The target is a ubiquinol-cytochrome c chaperone domain-containing protein from Alphaproteobacteria.

Target sequence: MILQYFLKKENKQKIYSDEVYIKIVDLSRDLLNNNDFFTIKNYRSSFEIISIITIFYLKNFKELKIKDYDKVNEHIINNLVKDLDNSLRENGIGDMSIGKYVKSYVKKFYYRLSKLDIILNDLNNHDFHKYLEELKIIKQNKTHNVLIKLMHIYKEIHNSLSVNKNVLNY

Starting binder sequence: SRRRRRRRRRRRGRRLFYFLFLLEDPEGMEARARAILARRPEEREYLRDRLFHFLAPEVGEEEARERVRRIF

Here is the predicted structure of the unmutated complex.
């Protein structure tokens, strides 16, 4: 009974995190494809955008104190890492090199998480604008446009999660 | 037993191929799906659903259904 209860909990957390990850991907693709904001659309620019949207979800889950948010967030990050691994392999990164590439991207992700956590705590648009400029993926005169869209997405994620705080009902 | 092994593999072995599709136009998505299916035929149903998910906003649901049918 106790073991079966924990396995059922973990399964629900993983299923929910998979659904969230699909939303992260959809939002990321919409931003990258439906707006002429970016200097280049490649693996790097895709990584930067999906990282921001992922961090928006991680942050909102924690701030809203969604039940078991730490486990949900862990599963979301695991999904991103697994997805990066698979995509790098499909782009030709071999078994002997894949660990180094994935480790490098994971380090980059956690660095971005630390920076955006501070920025989002204060809702500091100046620092967020600077963050976006330093990524060097946005056309020179489009940073403000991207910032406004991202802040809108952040708010919409917050509102959506606020309505469904009890989605993990055990 | 083999049937149960397949079900466990589908639940436990689910691959995430979403990031790869972020980089592709419709033709690129189809090429990626074919390549993955050839290497991982056990992912057939999952890949079908994912390819449809990404194609439908790009080419419309009717066309996406037809393209997916040709691949899968």
């Amino acid at each position: 009974m106790i073991l079966q209860y924990f396995l059922k909990k973990e399964n629900k957390q993983k299923i929910y995190s998979d659904e969230v990850y699909i939303k992260i991907v959809d939002l990321s693709r919409d931003l990258l494809n439906n707006n002429d904001f970016f200097t280049i659309k490649n693996y790097r620019s895709s990584f930067e955008i999906i990282s921001i949207i992922t961090i928006f979800y991680l942050k909102n889950f924690k701030e809203l104190k969604i039940k078991d948010y730490d486990k949900v967030n862990e599963h979301i990050i695991n999904n991103l890492v697994k997805d990066l691994d698979n995509s790098l392999r499909e782009n030709g990164i071999g078994d002997m090199s894949i660990g180094k590439y994935v480790k490098s991207y994971v380090k980059k992700f956690y660095y971005r998480l630390s920076k955006l956590d501070i920025i989002l705590n204060d809702l500091n648009n100046h620092d967020f604008h600077k963050y976006l400029e330093e990524l060097k993926i946005i056309k020179q005169n489009k940073t403000h446009n991207v910032l406004i869209k991202l802040m809108h997405i952040y708010k919409e994620i917050h509102n959506s999660l606020s309505v469904n705080k009890n989605v993990l009902n055990y | 037993s083999r049937r149960r092994r397949r079900r466990r593999r589908r639940r436990r072995g689910r691959r995430l191929f979403y990031f790869l599709f972020l980089l592709e136009d419709p033709e690129g998505m189809e090429a990626r799906a074919r390549a993955i299916l050839a290497r991982r035929p056990e992912e057939r149903e999952y890949l079908r659903d994912r390819l449809f998910h990404f194609l439908a906003p790009e080419v419309g649901e009717e066309e996406a259904r037809e393209r997916v049918r040709r691949i899968f």

Every structure and binding outcome here is predicted by computation, and none is measured.

## Candidate 1: R14P, F17L, F19A

Assuming the binder acquires R14P, F17L and F19A, the complex is predicted to be less stable, and the model cannot place the binder reliably. In the starting design, loop residue Arg14 has no lasting contact and Phe17 rests against target Asn86. Phe19, in helix 2, fills a pocket lined by the target's Tyr43, Ser46, Phe47, Ile50, Asp83, Leu84 and Ser87. Losing that ring is the likeliest cause, although the swaps are not separated. The starting design remains the parent sequence.

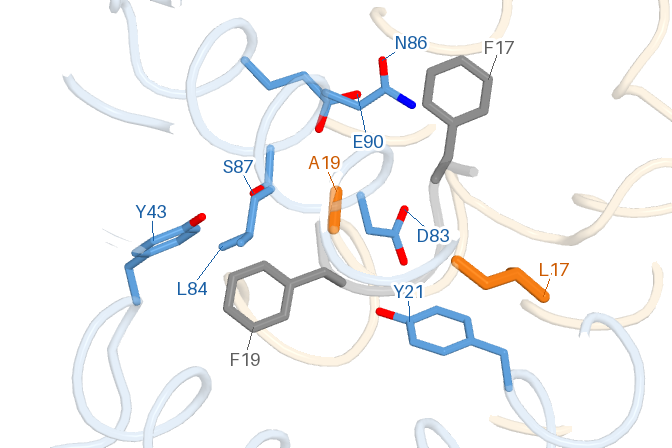
F19A and F17L near target Tyr43, Leu84 and Asn86, with old side chains gray, new ones orange and target residues blue. Only one of the repeated predictions is pictured each time, with dashes for its possible hydrogen bonds; the text counts only contacts that most of the models share.

## Candidate 2: R6A, F17Y

According to the structural model, R6A with F17Y greatly increases binding. Position 6, in helix 1, stays clear of the target with either side chain. Tyr17 only grazes target Asp83, Asn86 and Glu90, polar surroundings that may suit its hydroxyl. Elsewhere, binder Leu22 trades target Val25 for Leu32 and gains a backbone hydrogen bond to Lys41, while binder Glu58 gains a hydrogen bond to target Asn33. Neither swap can take sole credit, and both enter the parent sequence.

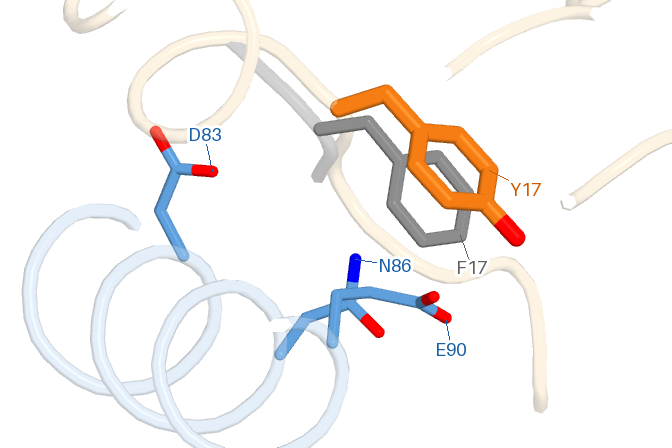
F17Y beside target Asp83, Asn86 and Glu90.

## Candidate 3: L22V

For predicted binding, L22V is unfavorable. Leu22, in binder helix 2, lies against the target's Ser28, Arg29 and Leu32. Of these, valine keeps only Arg29, and a backbone hydrogen bond shifts from target Lys41 to Asn33. The bond between binder Glu58 and Asn33 also disappears. The shorter side chain probably cannot span this patch, and leucine stays.

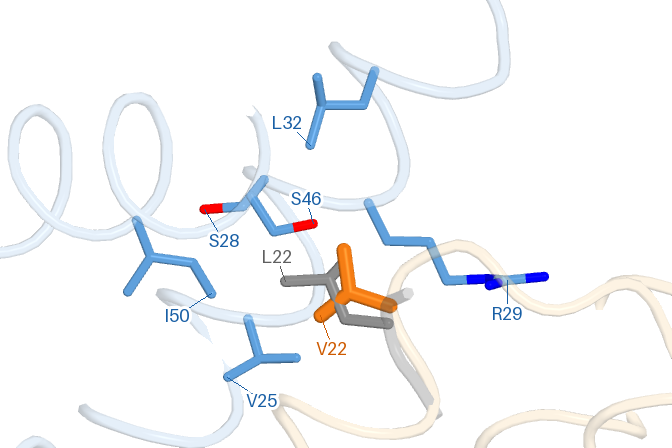
L22V among target Val25, Ser28, Arg29 and Leu32.

## Candidate 4: R50L

With R50L in the binder, the complex is expected to be more stable. Neither residue at this helix 4 position holds a contact with the target, so the effect appears indirect. Binder Leu22 regains target Val25 but loses its bond to Lys41, and binder Leu23 moves from target Tyr43 toward Leu32 and Lys41. Leucine may help the binder's own fold, though the contacts do not establish that. R50L joins the parent sequence.

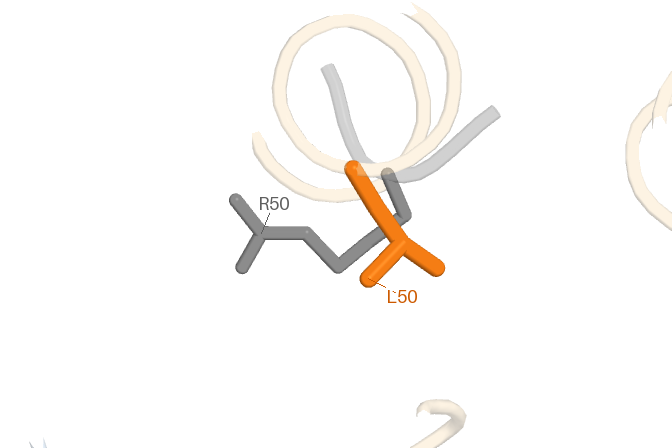
R50L, with no target residue near enough to be drawn.

## Candidate 5: R40H

The structural model indicates that R40H sharply decreases binding, leaving no dependable docked position. Arg40 sits in a binder loop and has no persistent target contact in the parent sequence, so the contacts do not explain the loss. Its positive charge may matter near the target's acidic Glu90, where a shorter, mostly neutral histidine would offer less. The swap is dropped.

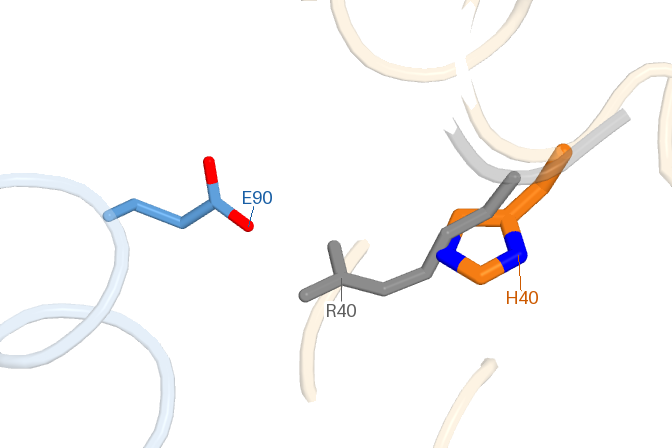
R40H overlaid on the parent's pose, with target Glu90.

## Candidate 6: Y17Q, H53Y

Y17Q with H53Y is computed to be strongly unfavorable, and the binder's placement becomes uncertain. By this stage Tyr17 lies against target Asn86 and Glu90, while His53, in helix 4, hydrogen-bonds to target Asp26. Glutamine gives up an aromatic surface, and the larger tyrosine may not reproduce histidine's bond. Either could be responsible, and neither is kept.

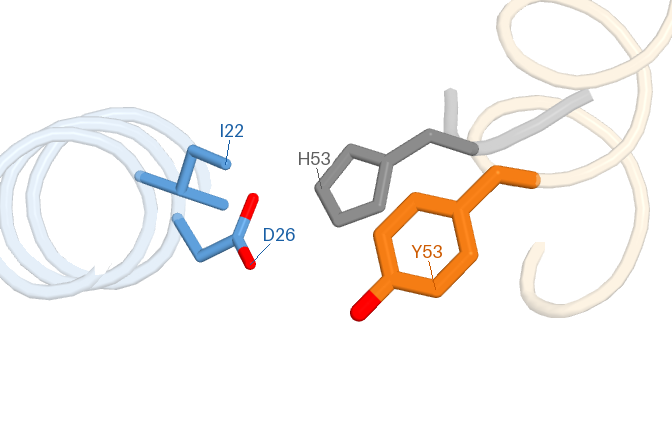
H53Y overlaid on the parent's pose, near target Ile22 and Asp26.

## Candidate 7: Y18P, L20M, F54Y

If the binder takes on Y18P, L20M and F54Y, the modelled complex is far less stable, with no trustworthy arrangement. Tyr18 covers the target's Tyr21, Ile22 and Val25 and bonds through its backbone to Asp83. Leu20 meets target Ser87 and Glu90, and Phe54 meets target Val25 and Arg29. Proline is the chief suspect because it removes both the ring and the backbone NH, but it is not tested alone. The parent sequence stands.

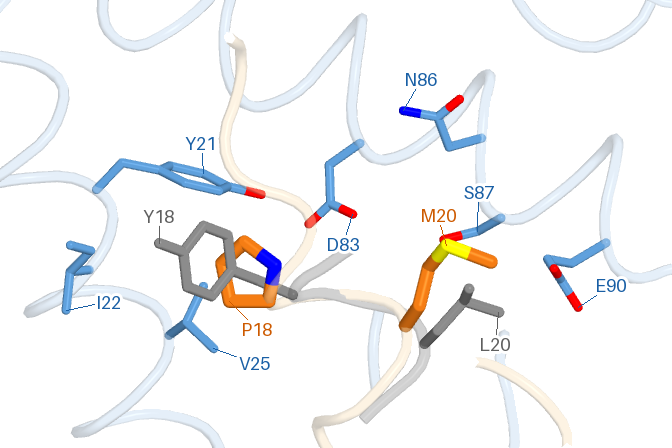
Y18P and L20M with target Tyr21, Val25, Asp83, Ser87 and Glu90.

## Candidate 8: Y17N, L23E, R40H

In the structural model, Y17N, L23E and R40H together greatly decrease binding and leave the docking unresolved. Asn17 removes the ring beside target Asn86 and Glu90. Glu23 puts a charge where leucine touches target Leu32, Lys41 and Asn42. Since R40H is already damaging alone, this candidate says little about the other swaps, and all are discarded.

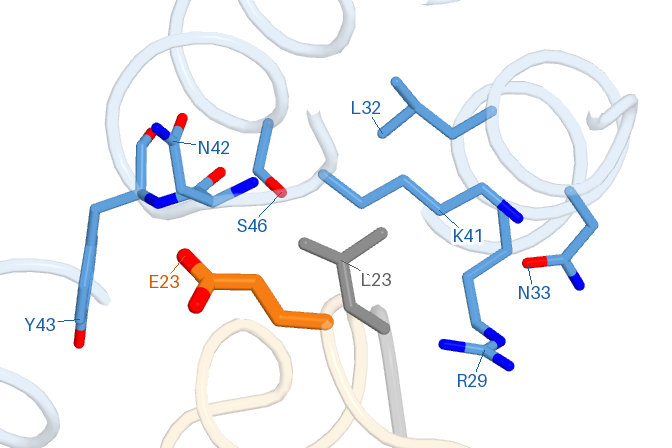
L23E near target Leu32, Lys41, Asn42 and Tyr43.

## Candidate 9: L16N, M29W

The prediction for L16N with M29W is strongly unfavorable, with no well-defined binding position. Loop residue Leu16 touches the target's Tyr21, Asn79, Lys82 and Asp83, and its backbone bonds to Asn86. Met29, in helix 3, just brushes target Arg29. One swap makes a contact residue polar and the other adds bulk at the interface's edge, and this candidate cannot distinguish their effects. Neither carries forward.

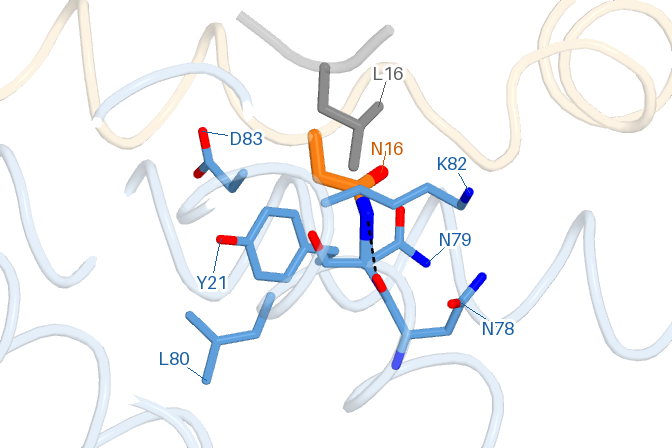
L16N beside target Tyr21, Asn79, Lys82 and Asp83.

## Candidate 10: M29W, R40H

Given M29W and R40H, the complex is predicted to be much less stable. Trp29 makes fuller contact with target Arg29 than methionine does, and His40 skims target Glu90. Binder Leu22 reaches target Ile50 but loses its backbone bond to Arg29, and binder Leu23 leaves target Leu32. R40H could account for the decline by itself, and the added tryptophan contact does not rescue it. The parent sequence is unchanged.

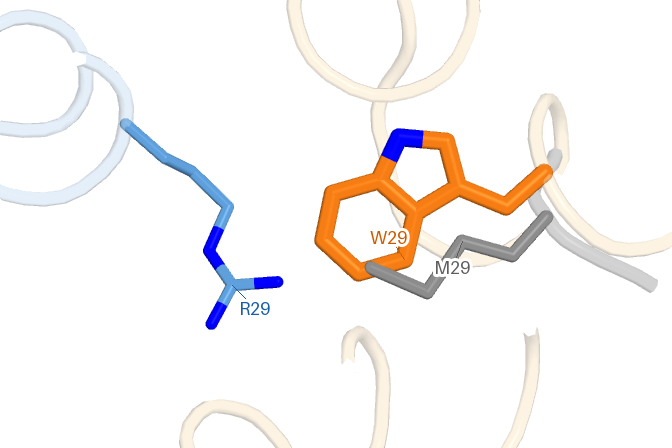
M29W next to target Arg29.

## Candidate 11: L20G, M29E

By the model's account, L20G with M29E decreases binding severely, and no reliable complex emerges. Glycine removes the side chain that meets target Ser87 and Glu90 and may loosen binder helix 2. Glu29 could in principle pair with target Arg29, but there is no dependable structure to show it. The blame cannot be divided, and both swaps are set aside.

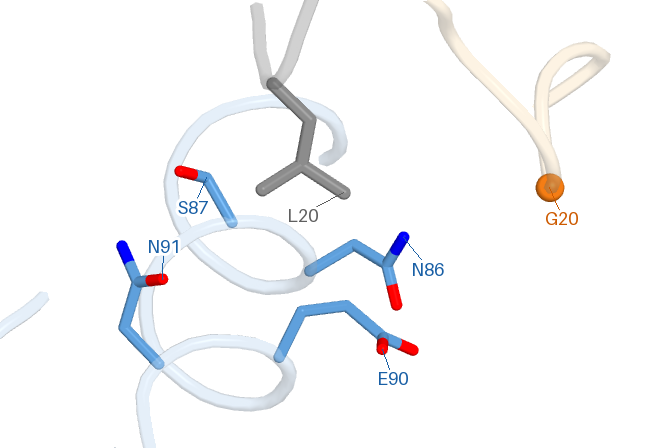
L20G overlaid on the parent's pose, near target Asn86, Ser87, Glu90 and Asn91.

## Candidate 12: L16N

L16N alone has essentially no effect on predicted binding. Asparagine loses leucine's contact with target Tyr21 but hydrogen-bonds to Asn79, while retaining Lys82, Asp83 and the backbone bond to Asn86. Polar bonds seem to compensate for lost hydrophobic contact here. That points to M29W, alone or in combination, as the problem in candidate 9. With nothing gained, the parent sequence keeps Leu16.

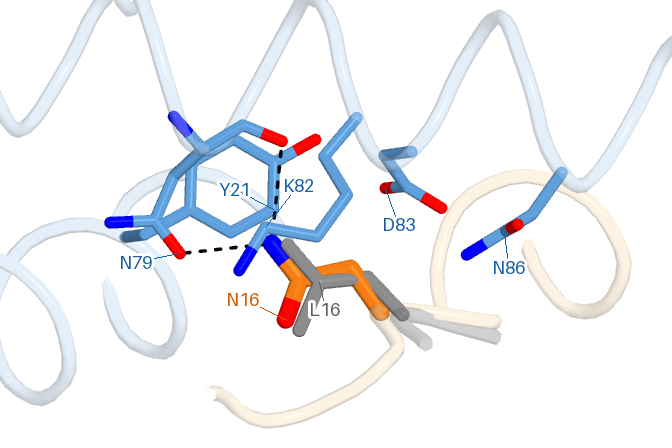
L16N with target Tyr21, Asn79, Lys82, Asp83 and Asn86.

## Candidate 13: R39H

Assuming the binder acquires R39H, the complex is expected to be far less stable, and its geometry is left in doubt. Arg39, in helix 3, forms a salt bridge with target Glu90. Histidine has neither the reach nor the dependable charge, so this lone swap suggests that the bridge matters. Arginine stays.

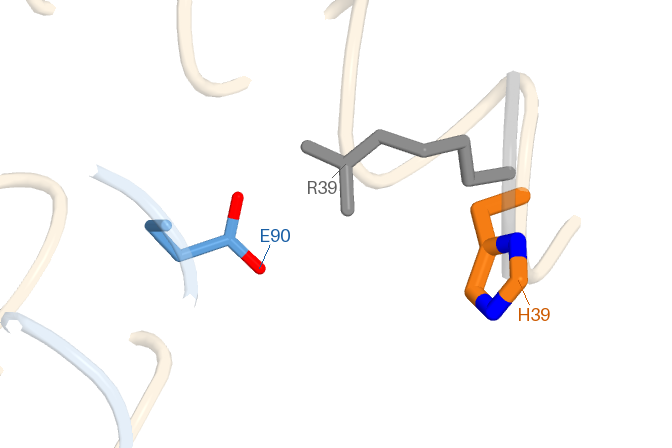
R39H overlaid on the parent's pose, with target Glu90.

## Candidate 14: Y18E, L22T

According to the structural model, Y18E with L22T greatly decreases binding, and the binder finds no convincing position. Glu18 brings a charge to the hydrophobic patch formed by target Tyr21, Ile22 and Val25, close to acidic Asp83. Thr22 is shorter and more polar than the leucine touching target Val25, Arg29 and Leu32. Both plausibly weaken helix 2's hydrophobic contacts, and neither is adopted.

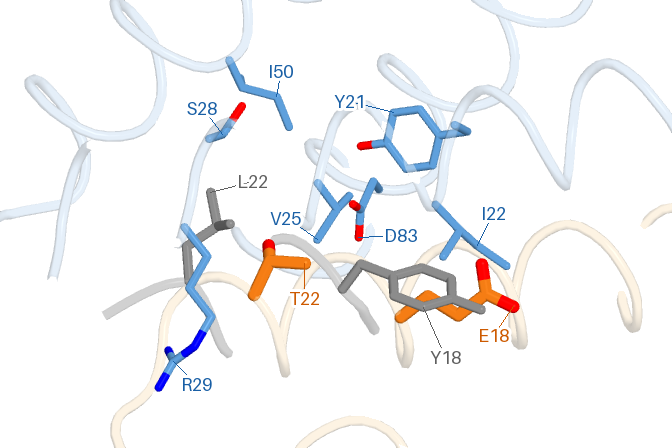
L22T and Y18E overlaid on the parent's pose, near target Tyr21, Ile22, Val25, Arg29 and Asp83.

## Candidate 15: R15M

R15M is modelled as unfavorable. Loop residue Arg15 leans against target Asn86, whereas methionine keeps no regular contact. A long polar side chain probably suits this exposed edge better, and the parent sequence retains it.

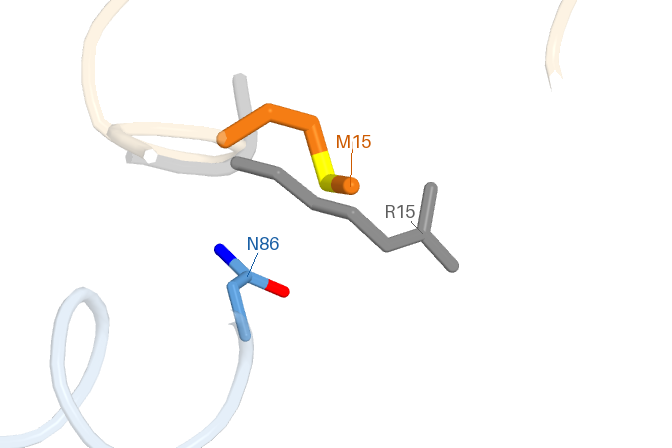
R15M near target Asn86.

## Candidate 16: R9L, Y18F, L23A

Should the binder acquire R9L, Y18F and L23A, the predicted complex is more stable. Position 9, in helix 1, remains out of contact. Phe18 preserves tyrosine's contacts with target Tyr21, Ile22, Val25 and Asp83, so the hydroxyl looks dispensable. Ala23 touches target Tyr43 in place of Leu32, Lys41 and Asn42.

Binder Leu22 now reaches target Ile50 instead of Val25, and binder Arg32 bonds to the backbone of target Glu90, though binder Phe21 loses its backbone bond to target Arg29. The smaller alanine may let helix 2 settle differently, but no swap is isolated. All three enter the parent sequence.

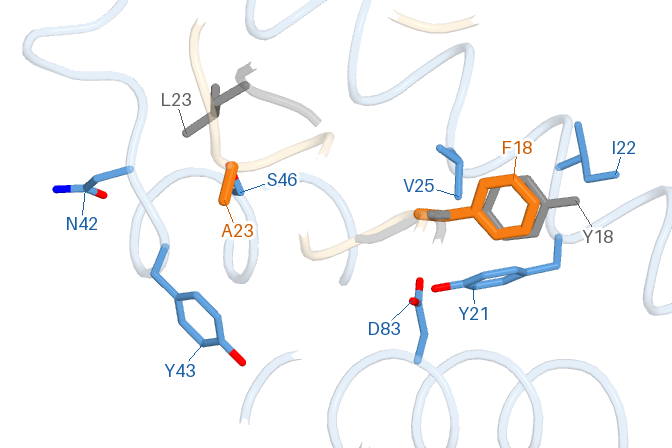
Y18F and L23A with target Tyr21, Ile22, Val25, Asn42 and Tyr43.

## Candidate 17: G13Q, R39Y

The model predicts that G13Q with R39Y sharply decreases binding, with no credible placement. Gly13 lies in a loop at the fringe of target Lys82, and glutamine may restrict that loop. Tyr39 cannot form the salt bridge to target Glu90. That loss echoes R39H, although G13Q may contribute. Both swaps are rejected.

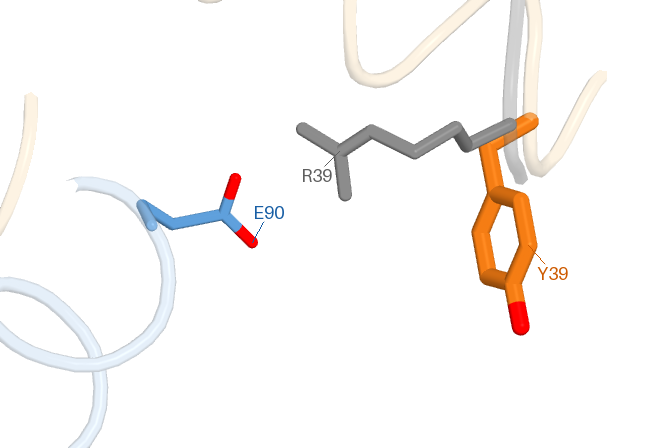
R39Y overlaid on the parent's pose, with target Glu90.

## Candidate 18: F19L, L22M, A23L

Together, F19L, L22M and A23L are strongly unfavorable for predicted binding. Leu19 stays in the pocket but loses the target's Ser46 and Phe47. Met22 gives up target Leu32 and Ile50 while gaining Val25 and a backbone bond to Arg29. Leu23 leaves target Tyr43 for Lys41 and Asn42. A less fully occupied pocket is a plausible cause, though the swaps are not separated, and none is kept.

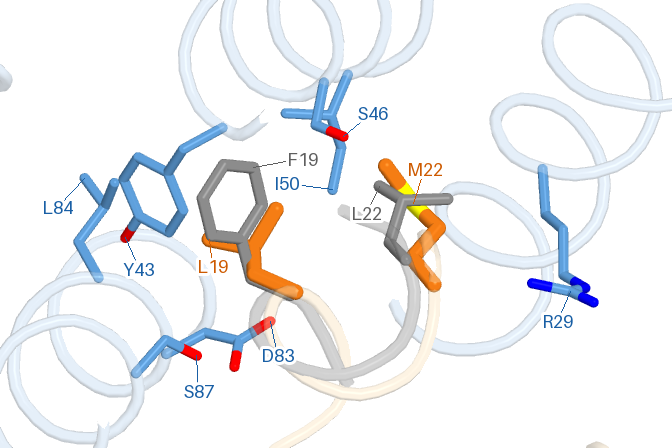
F19L and L22M among target Arg29, Tyr43, Ser46, Ile50 and Leu84.

## The resulting design

Candidate 16 is the best overall, carrying R6A, R9L, F17Y, Y18F, L23A and R50L. It is predicted to bind far better than the starting design, and its interface is modelled with confidence.

Final binder sequence: SRRRRARRLRRRGRRLYFFLFLAEDPEGMEARARAILARRPEEREYLRDLLFHFLAPEVGEEEARERVRRIF

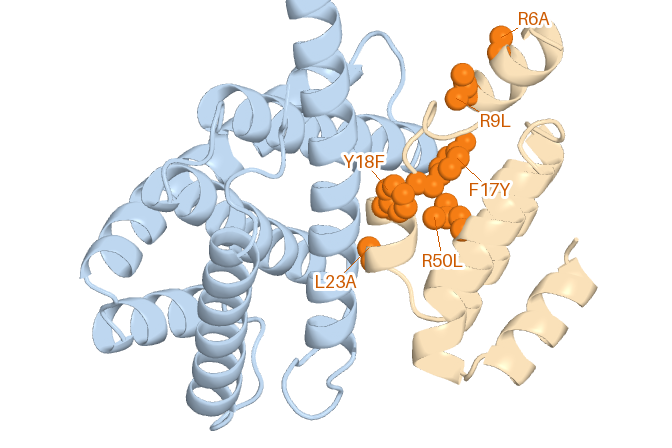
The final complex, with the target pale blue, the binder pale orange and side chains that differ from the start as orange spheres.

## What the target wants

The predictions favor a hydrophobic helix 2 at the center of the interface. Binder Phe19 fills the pocket around target Tyr43, Phe47, Ile50 and Leu84, and an aromatic ring at 18 covers target Tyr21, Ile22 and Val25. Both bond through their backbones to target Asp83. Leucine is preferred at 22, spanning target Arg29, Leu32 and Ile50. The best design also has Tyr17, Leu20 and a small Ala23, though their individual contributions are untested.

Around this core, the predictions favor arginine at binder positions 39 and 40, both salt-bridged to target Glu90 in the final model, and at 15. His53 and Phe54, facing target Asp26, Val25 and Arg29, are worth retaining on weaker evidence. Position 16 accepts leucine or asparagine. Every improvement includes replacing a non-contacting arginine, at 6, 9 or 50, but only R50L is isolated, and Arg40 shows that an apparently idle arginine can matter.

The clearest things to avoid are histidine at 39 or 40, valine at 22 and methionine at 15. Smaller residues at 19, proline or glutamate at 18, glycine at 20 and tryptophan at 29 also look risky, although they appear only alongside other swaps.